# Shaping a minibinder for an anti-sigma factor antagonist

The target is an anti-sigma factor antagonist from a Gammaproteobacteria bacterium, or possibly one domain of it.

Target sequence: MNVSTEVNNTITVARLDGRLDAAAVRNYRDELKKTTEGLDKWMILNMENVDFIDSSGLGLIVSLVRNARENNADVAISNLSAQAQTLFELTRMTRIFSIYADENSALESLS

Starting design, an 84-residue helical minibinder: QSFYEEMKEDLEEIFDNLTDPELHYKAAIEAFRLLDKYSRALASGDEKALKKIEKEWKKFAKKMKKEVKEAQEEEEEEEEEENN

Here is the predicted structure of the unmutated complex.
Amino acid sequence: MNVSTEVNNTITVARLDGRLDAAAVRNYRDELKKTTEGLDKWMILNMENVDFIDSSGLGLIVSLVRNARENNADVAISNLSAQAQTLFELTRMTRIFSIYADENSALESLS
Amino acid sequence: QSFYEEMKEDLEEIFDNLTDPELHYKAAIEAFRLLDKYSRALASGDEKALKKIEKEWKKFAKKMKKEVKEAQEEEEEEEEEENN
Repeated sequence: MNVSTEVNNTITVARLDGRLDAAAVRNYRDELKKTTEGLDKWMILNMENVDFIDSSGLGLIVSLVRNARENNADVAISNLSAQAQTLFELTRMTRIFSIYADENSALESLS
Repeated sequence: QSFYEEMKEDLEEIFDNLTDPELHYKAAIEAFRLLDKYSRALASGDEKALKKIEKEWKKFAKKMKKEVKEAQEEEEEEEEEENN
């Protein structure tokens, strides 16, 4: 998995590419947590190029949201696959997380 | 009623009544894990794996419904003490 990060009008955009699994958690957890500690207010996790997510990957997302909120910031998610969207809805994660169909919609809403 | 529909009913009962964010995160991660395992076993037609996952699910659902009920009872007791 690869991660690219940029700042767009005080919003940090992290674009994930590949599998969000246990290996991705081991490789990127510390970097992404550190990013959440430096946020102005929002990070967007763009999932457009994430072709697989398991419970380890979900655990990472939860930990990033918790860490951001402890630092008076937050994490939004964009571009969930249909499968991931269904699982988020069934577990009511849509009630806890800010979820957007795409990155532009997230940027417009959060600006 | 398929077991998948039973899983969906359990998810509604659990997650529609969870108010503690930490319990919600923990339950959601475990539910996601079991749903993923179930979906894979179903696609492969592995009947033995399906039966094992159904047992795991029932244990998870029972535990979560108990924790949800206990959390609701604690909230009700606190409200009564504040009002009395």

The target's site is largely helical and hydrophobic, built from Leu58, Val62, Leu87, Leu90, Met93 and Ile96. It also includes polar Ser55 and Thr91 and positively charged Arg66, Arg92 and Arg95. The binder meets it with helices 1 and 2.

All structures and outcomes here come from computation, not laboratory measurement. Each round mutates the best design so far and is compared with it.

## The two helices facing the site

Round 1: what does R33K do? The binder's Arg33, in helix 2, rests against target Ser55.

Prediction: binding is essentially unchanged, so Arg33 stays. Lysine touches the same serine, suggesting that either long, positive side chain serves here.

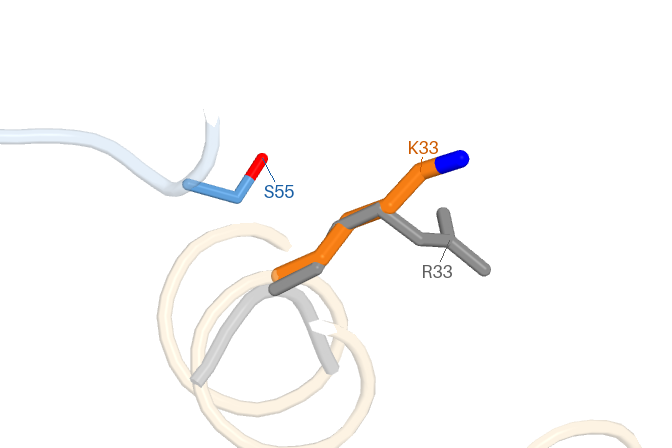
R33K beside target Ser55, with the old side chain in gray, the new one in orange and target residues in blue. In every panel, a dashed line is a polar contact in that particular model; a bond that most other predictions lack is treated as absent in the text.

Round 2: how do L11P, A28L and L35E fare together? Leu11, in helix 1, touches target Leu90, while Ala28 and Leu35, in helix 2, touch target Met93 and Leu87.

Prediction: the modelled interface deteriorates sharply, and no reliable placement of the binder emerges. Proline may disrupt the helix, leucine may crowd the interface, and glutamate brings charge to a greasy contact, but their effects cannot be separated.

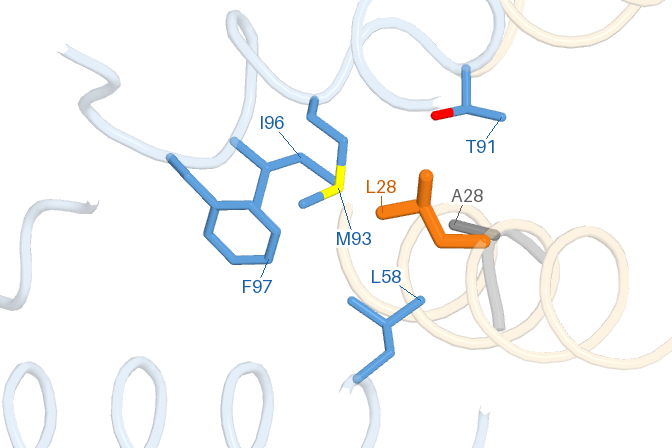
A28L with target Leu58, Thr91, Met93, Ile96 and Phe97.

Round 3: what comes of E12D, F15Y and I29T? In helix 1, Glu12 grazes target Arg92 and Phe15 lies against Thr91 and Arg92. In helix 2, Ile29 covers target Leu58, Gly59 and Val62.

Prediction: the design binds worse. Asp12 forms salt bridges with target Arg92 and Arg95, and Tyr15 shifts toward Arg95 and Ile96, but Thr29 only brushes its hydrophobic neighbours. The binder also loses Asp16's bridge to Arg92 and His24's hydrogen bond to the Thr91 backbone. These losses may outweigh the new charge pairs.

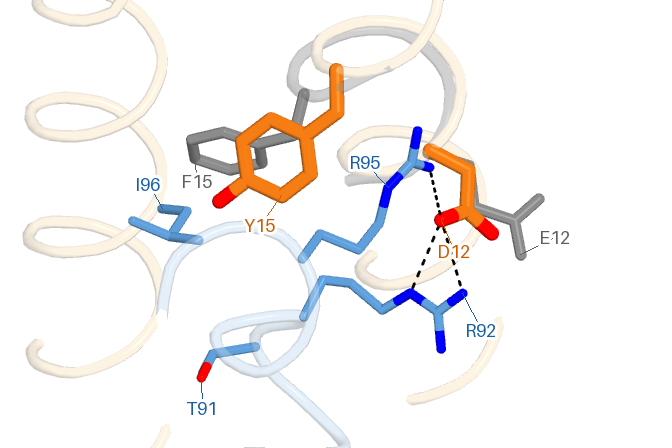
F15Y and E12D with target Thr91, Arg92, Arg95 and Ile96, the old binder overlaid on the new pose.

Round 4: what about E6K? Glu6, in helix 1, has no lasting contact with the target.

Prediction: binding stays about level, and Glu6 is retained. Lysine is equally uninvolved, which probably explains why reversing the charge matters so little.

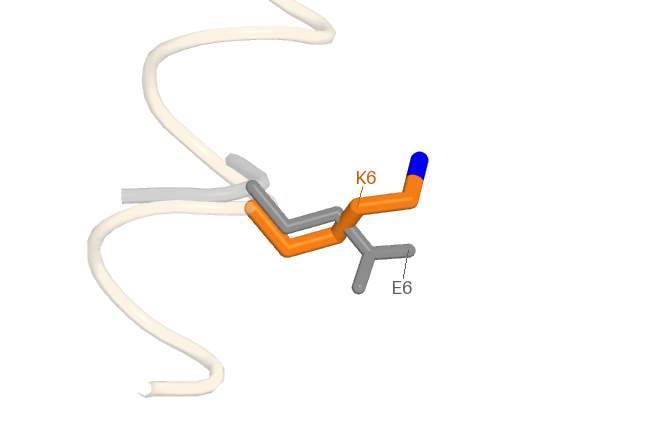
E6K, with no target residue near enough to draw.

## The patch around target Val62

Round 5: what happens with Y25M? The binder's Tyr25, in helix 2, leans on target Val62, Arg66 and Ile96.

Prediction: the modelled interface improves, making this the best design so far. Met25 keeps Val62 and Ile96 and gives up Arg66. A flexible, nonpolar chain may settle into this hydrophobic patch more easily than a rigid ring with a hydroxyl.

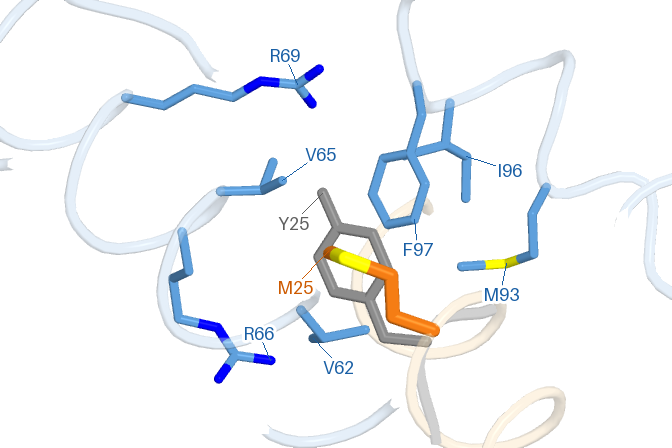
Y25M among target Val62, Val65, Arg66, Arg69, Met93, Ile96 and Phe97.

Round 6: how does M25R compare? Met25 sits against target Val62 and Ile96.

Prediction: binding is greatly reduced, so methionine stays. Arg25 holds on to Val62 but loses Ile96. Flexibility alone is evidently not enough, and a positive charge probably suits neither the hydrophobic patch nor nearby target Arg66.

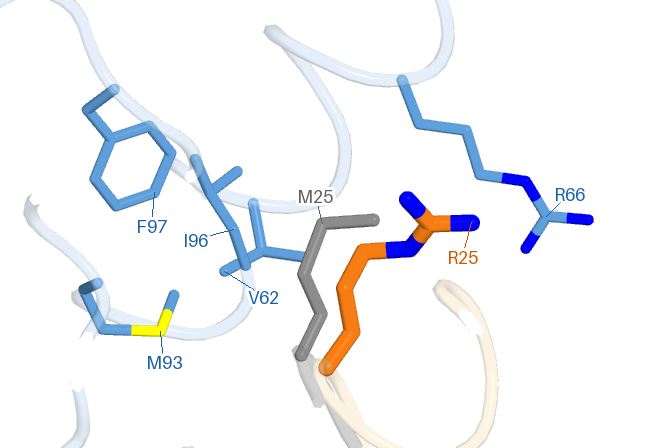
M25R with target Val62, Arg66, Met93, Ile96 and Phe97.

## Around target Leu90, Thr91 and Met93

Round 7: what do F15N, E22Q and A31M do? Phe15 touches target Thr91 and Arg92, and its backbone hydrogen-bonds to Arg95. In helix 2, Glu22 forms a salt bridge with target Arg66, and Ala31 skims Thr91.

Prediction: this trio is expected to hurt badly. Asn15 bonds to the target's Leu90 backbone but leaves Thr91, which Met31 now touches. Gln22 keeps only a hydrogen bond to Arg66, and binder Leu11 loses Leu90. Reduced hydrophobic cover and the missing charge pair are both plausible causes.

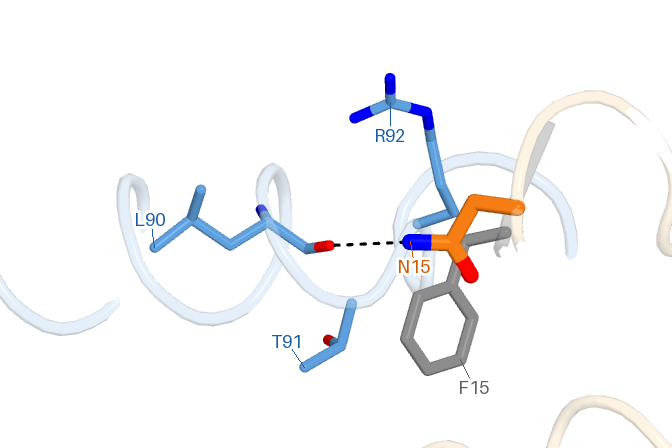
F15N beside target Leu90, Thr91 and Arg92.

Round 8: and L11F with E22Q? Leu11 contacts target Leu90, and Glu22 pairs with Arg66.

Prediction: the design binds far worse. Phe11 reaches target Thr91 as well as Leu90, while Gln22 again trades the salt bridge for a hydrogen bond. E22Q appears in both this round and the previous one, which casts suspicion on the lost charge, though the bulky ring could also be responsible.

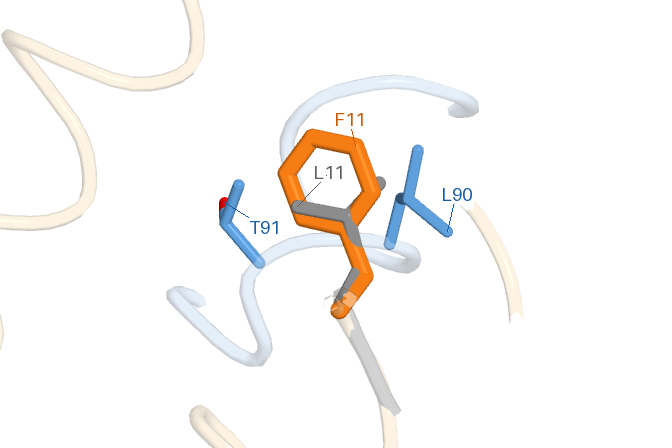
L11F next to target Leu90 and Thr91.

Round 9: what does A28N do alone? Ala28 now nestles against target Thr91 and Met93.

Prediction: the modelled interface deteriorates markedly. Asn28 keeps both neighbours and even adds hydrogen bonds to Thr91, so the contacts alone do not explain the result. Perhaps the space is too tight for an amide, or the new bonds fail to repay the cost of stripping away its water.

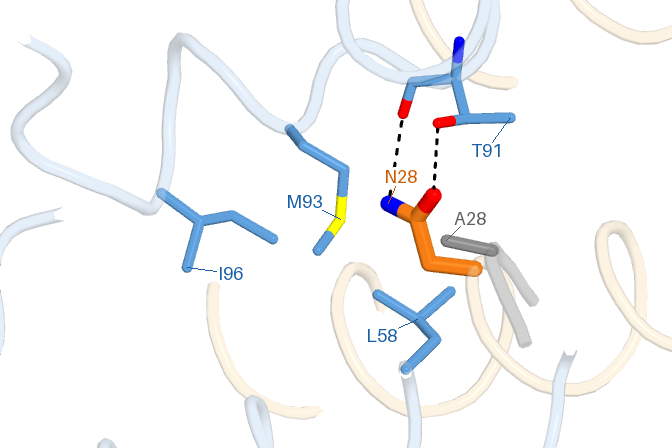
A28N with target Leu58, Thr91, Met93 and Ile96.

## Helix 2 along target Ser55 and Leu58

Round 10: how do A28M, I29H and L35V play out? Ala28 meets target Thr91 and Met93, Ile29 spans Leu58, Gly59 and Val62, and Leu35 lightly touches Leu87.

Prediction: binding drops steeply. Met28 extends to target Phe97, but His29 abandons the hydrophobic patch to hydrogen-bond with the Ser55 backbone, and Val35 falls out of reach. Crowding at position 28 and lost packing at 29 could both contribute.

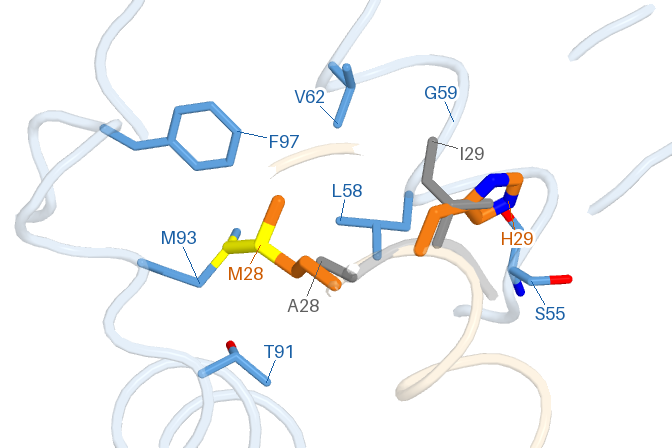
A28M and I29H with target Ser55, Leu58, Gly59, Val62, Thr91, Met93 and Phe97.

Round 11: what follows from A28D and F32I? Ala28 adjoins target Thr91 and Met93, while Phe32 spreads over Ile53, Asp54, Ser55, Leu58 and Leu87.

Prediction: the pair is expected to hurt considerably. Asp28 keeps only Met93, and Ile32 only Ser55 and Leu58. A charge against methionine is a likely problem, consistent with round 9, though isoleucine's share is unknown.

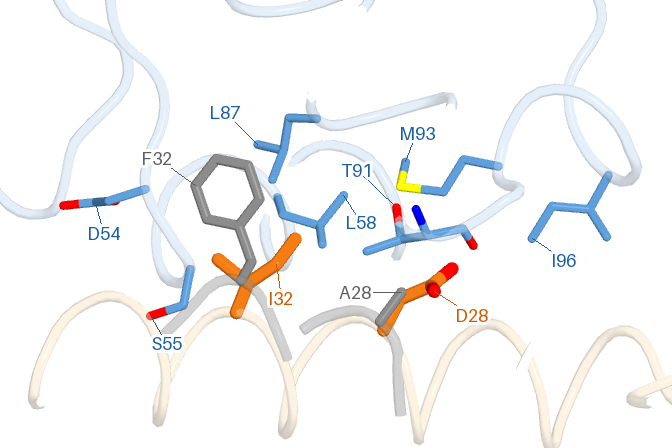
F32I and A28D with target Asp54, Ser55, Leu58, Leu87, Thr91, Met93 and Ile96.

Round 12: what do F32V and K37A bring? Phe32 covers target Ile53, Asp54, Ser55, Leu58 and Leu87. Lys37, further along helix 2, does not engage the target.

Prediction: the design binds better, and both mutations carry forward. Val32 keeps all those neighbours except Ile53, Ala37 stays clear of the target, and binder Lys8 now touches Leu90. A smaller side chain may let the helix seat more comfortably, or alanine may stabilize the helix. Neither is tested alone.

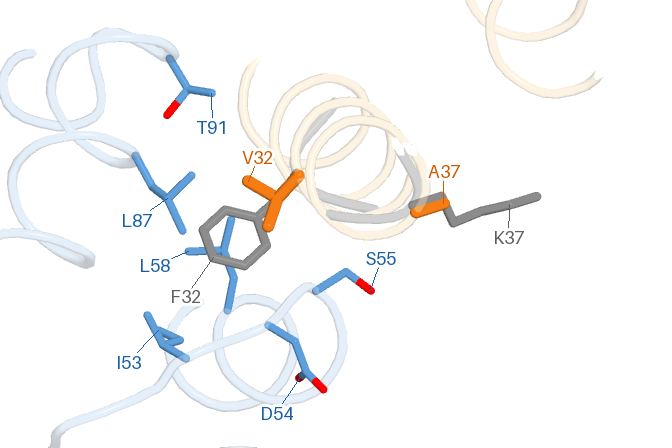
F32V and K37A with target Ile53, Asp54, Ser55, Leu58, Leu87 and Thr91.

## The arginine rim and the outer surface

Round 13: what is the effect of E54K? The binder's Glu54, in helix 3, makes no regular contact with the target.

Prediction: there is no appreciable change, so Glu54 remains. Lysine finds no partner either, and the position is probably too remote for its charge to count.

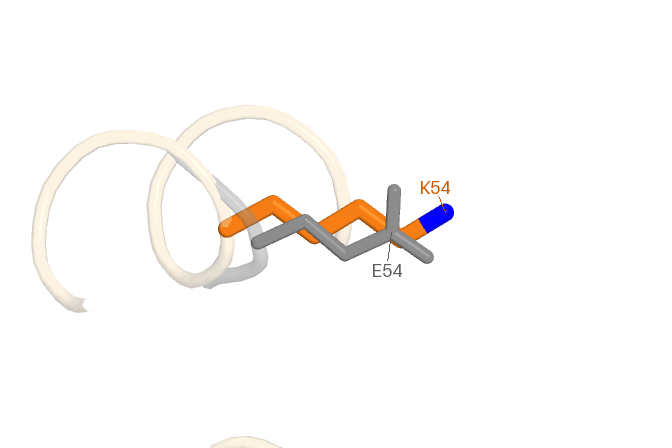
E54K, with no target residue within drawing range.

Round 14: how do E12A, L18S and K26D fare? Glu12 brushes target Arg92, and Leu18, in the loop after helix 1, grazes Arg95. Lys26, in helix 2, has no stable partner on the target.

Prediction: binding is improved, and all three join the best design so far. Asp26 forms a salt bridge with target Arg66, Ser18's backbone hydrogen-bonds to Arg95, and Ala12 still just skims Arg92. Binder Glu22 adds a backbone hydrogen bond with Arg66, and His24 bonds to the Arg92 backbone. A better polar match to this positive rim is the likely reason.

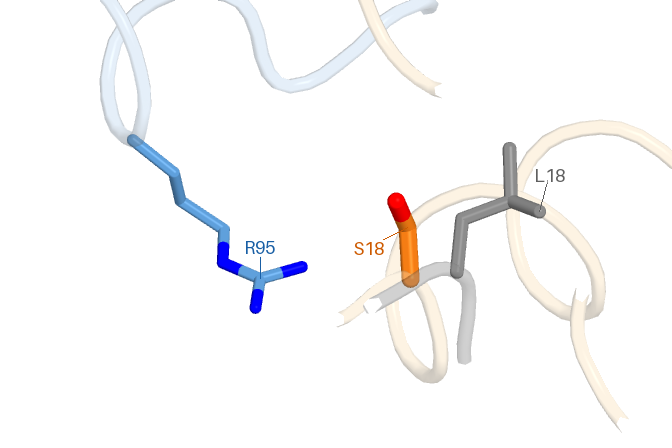
L18S beside target Arg95.

Round 15: what happens with D26K? Asp26 is paired with target Arg66.

Prediction: the design binds much worse, so aspartate stays. Lys26 makes no lasting contact, and helix 1's contacts rearrange, with Leu11 losing target Leu90 and Asp16 losing its bridge to Arg92. This lone reversal shows that position 26 matters in the current design, probably because an acid attracts Arg66 where lysine repels it.

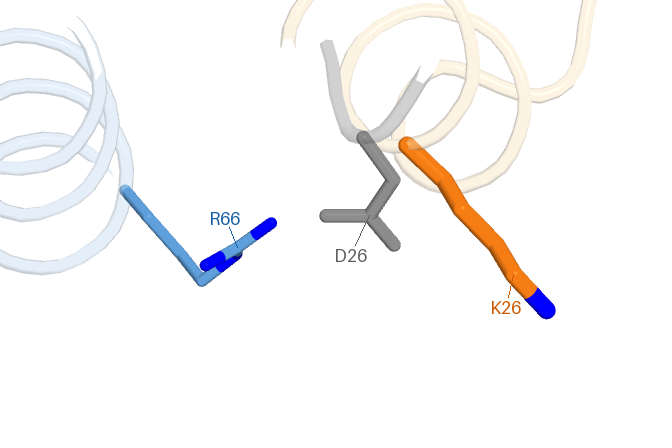
D26K near target Arg66.

Round 16: what about L11M and F15L? Leu11 rests on target Leu90. Phe15 meets Thr91 and Arg92, with its backbone bonded to Arg95.

Prediction: these mutations are expected to hurt. Both new residues keep the old partners, but binder Ala28 loses target Met93 and Arg33 loses Ser55. Changing shapes on helix 1 may shift how helix 2 sits, even when the chemistry stays hydrophobic.

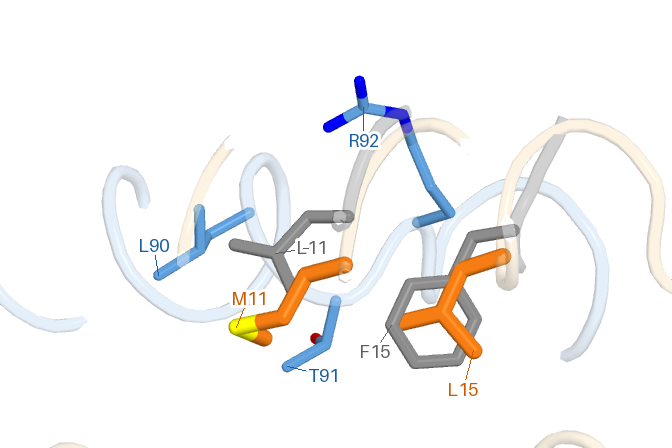
F15L and L11M with target Leu90, Thr91 and Arg92.

Round 17: what do E22K and A28P do? Glu22 holds target Arg66 through a salt bridge and a backbone hydrogen bond, and Ala28 sits against Thr91 and Met93.

Prediction: the modelled interface deteriorates severely. Lys22 lets go of Arg66, while Pro28 keeps alanine's neighbours. Hydrogen bonds from binder Phe15 and Ser18 to Arg95 vanish, as does His24's to Arg92. Charge repulsion and a proline-distorted helix are both credible causes.

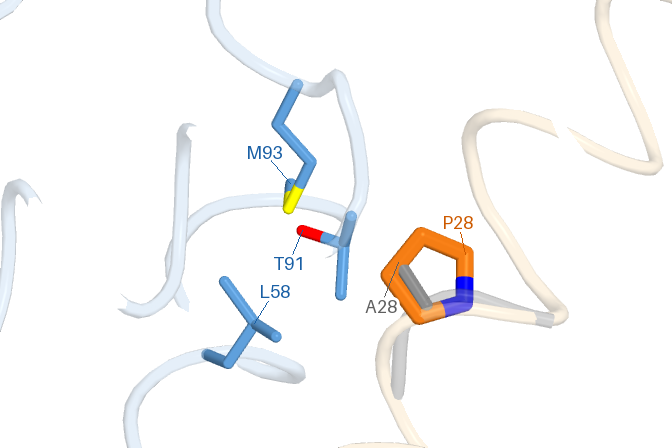
A28P with target Leu58, Thr91 and Met93.

Round 18: how do S2V, R40K and E78T compare? Ser2 near the N-terminus, Arg40 in helix 2 and Glu78 in helix 3 all lack sustained target contacts.

Prediction: binding is about the same, and the mutations are not kept. The replacements also stay off the target, which probably accounts for the result.

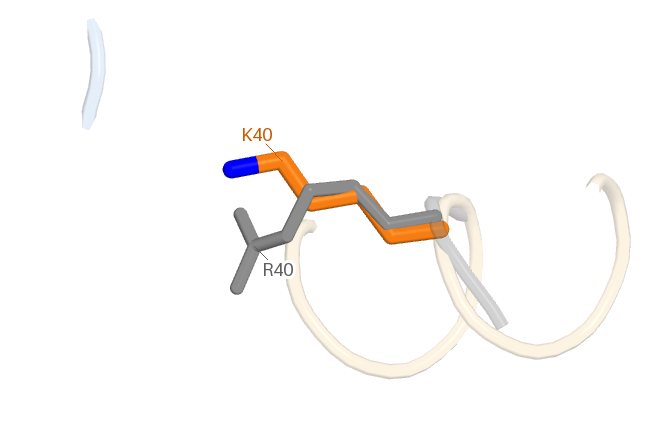
R40K, with no target residue close enough to show.

## The interface as a whole

The best design overall comes from round 14 and carries E12A, L18S, Y25M, K26D, F32V and K37A. It is predicted to bind far better than the starting design, with a confidently modelled interface.

Final sequence: QSFYEEMKEDLAEIFDNSTDPELHMDAAIEAVRLLDAYSRALASGDEKALKKIEKEWKKFAKKMKKEVKEAQEEEEEEEEEENN

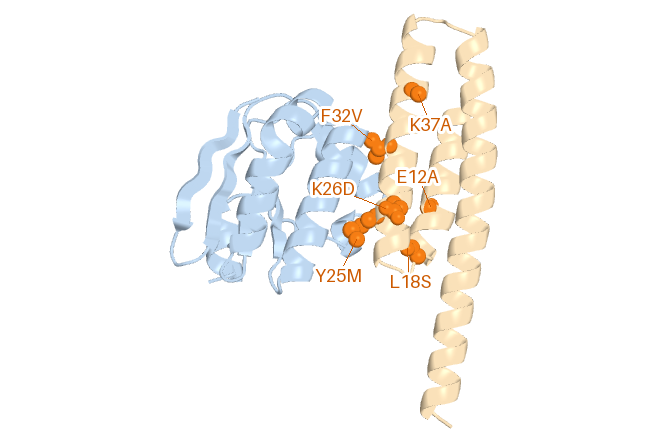
The final complex, with the target in pale blue, the binder in pale orange and side chains that differ from the start as orange spheres.

The predictions favor a closely fitted hydrophobic face on helix 2. Binder Met25 meets target Val62, Ile96 and Phe97, Ile29 covers Leu58, Gly59 and Val62, and compact Val32 touches Ser55 and Leu58. Position 28, against Thr91 and Met93, appears to need tiny alanine: every design replacing it fares far worse, although only asparagine is tested alone. On helix 1, Leu11 and Phe15 remain the preferred shapes against target Leu90, Thr91 and Arg92.

Around that core, the predictions favor acids facing the target's arginines: Glu22 and Asp26 for Arg66, and Asp16 for Arg92. His24 bonds to the target backbone at Thr91 and Arg92, and the backbones of Phe15 and Ser18 bond to Arg95.

They argue against positive charge near Arg66, polar side chains in the hydrophobic core and, more tentatively, proline in the contacting helices. New hydrogen bonds or salt bridges do not guarantee a gain, and changes confined to the outer surface make little predicted difference.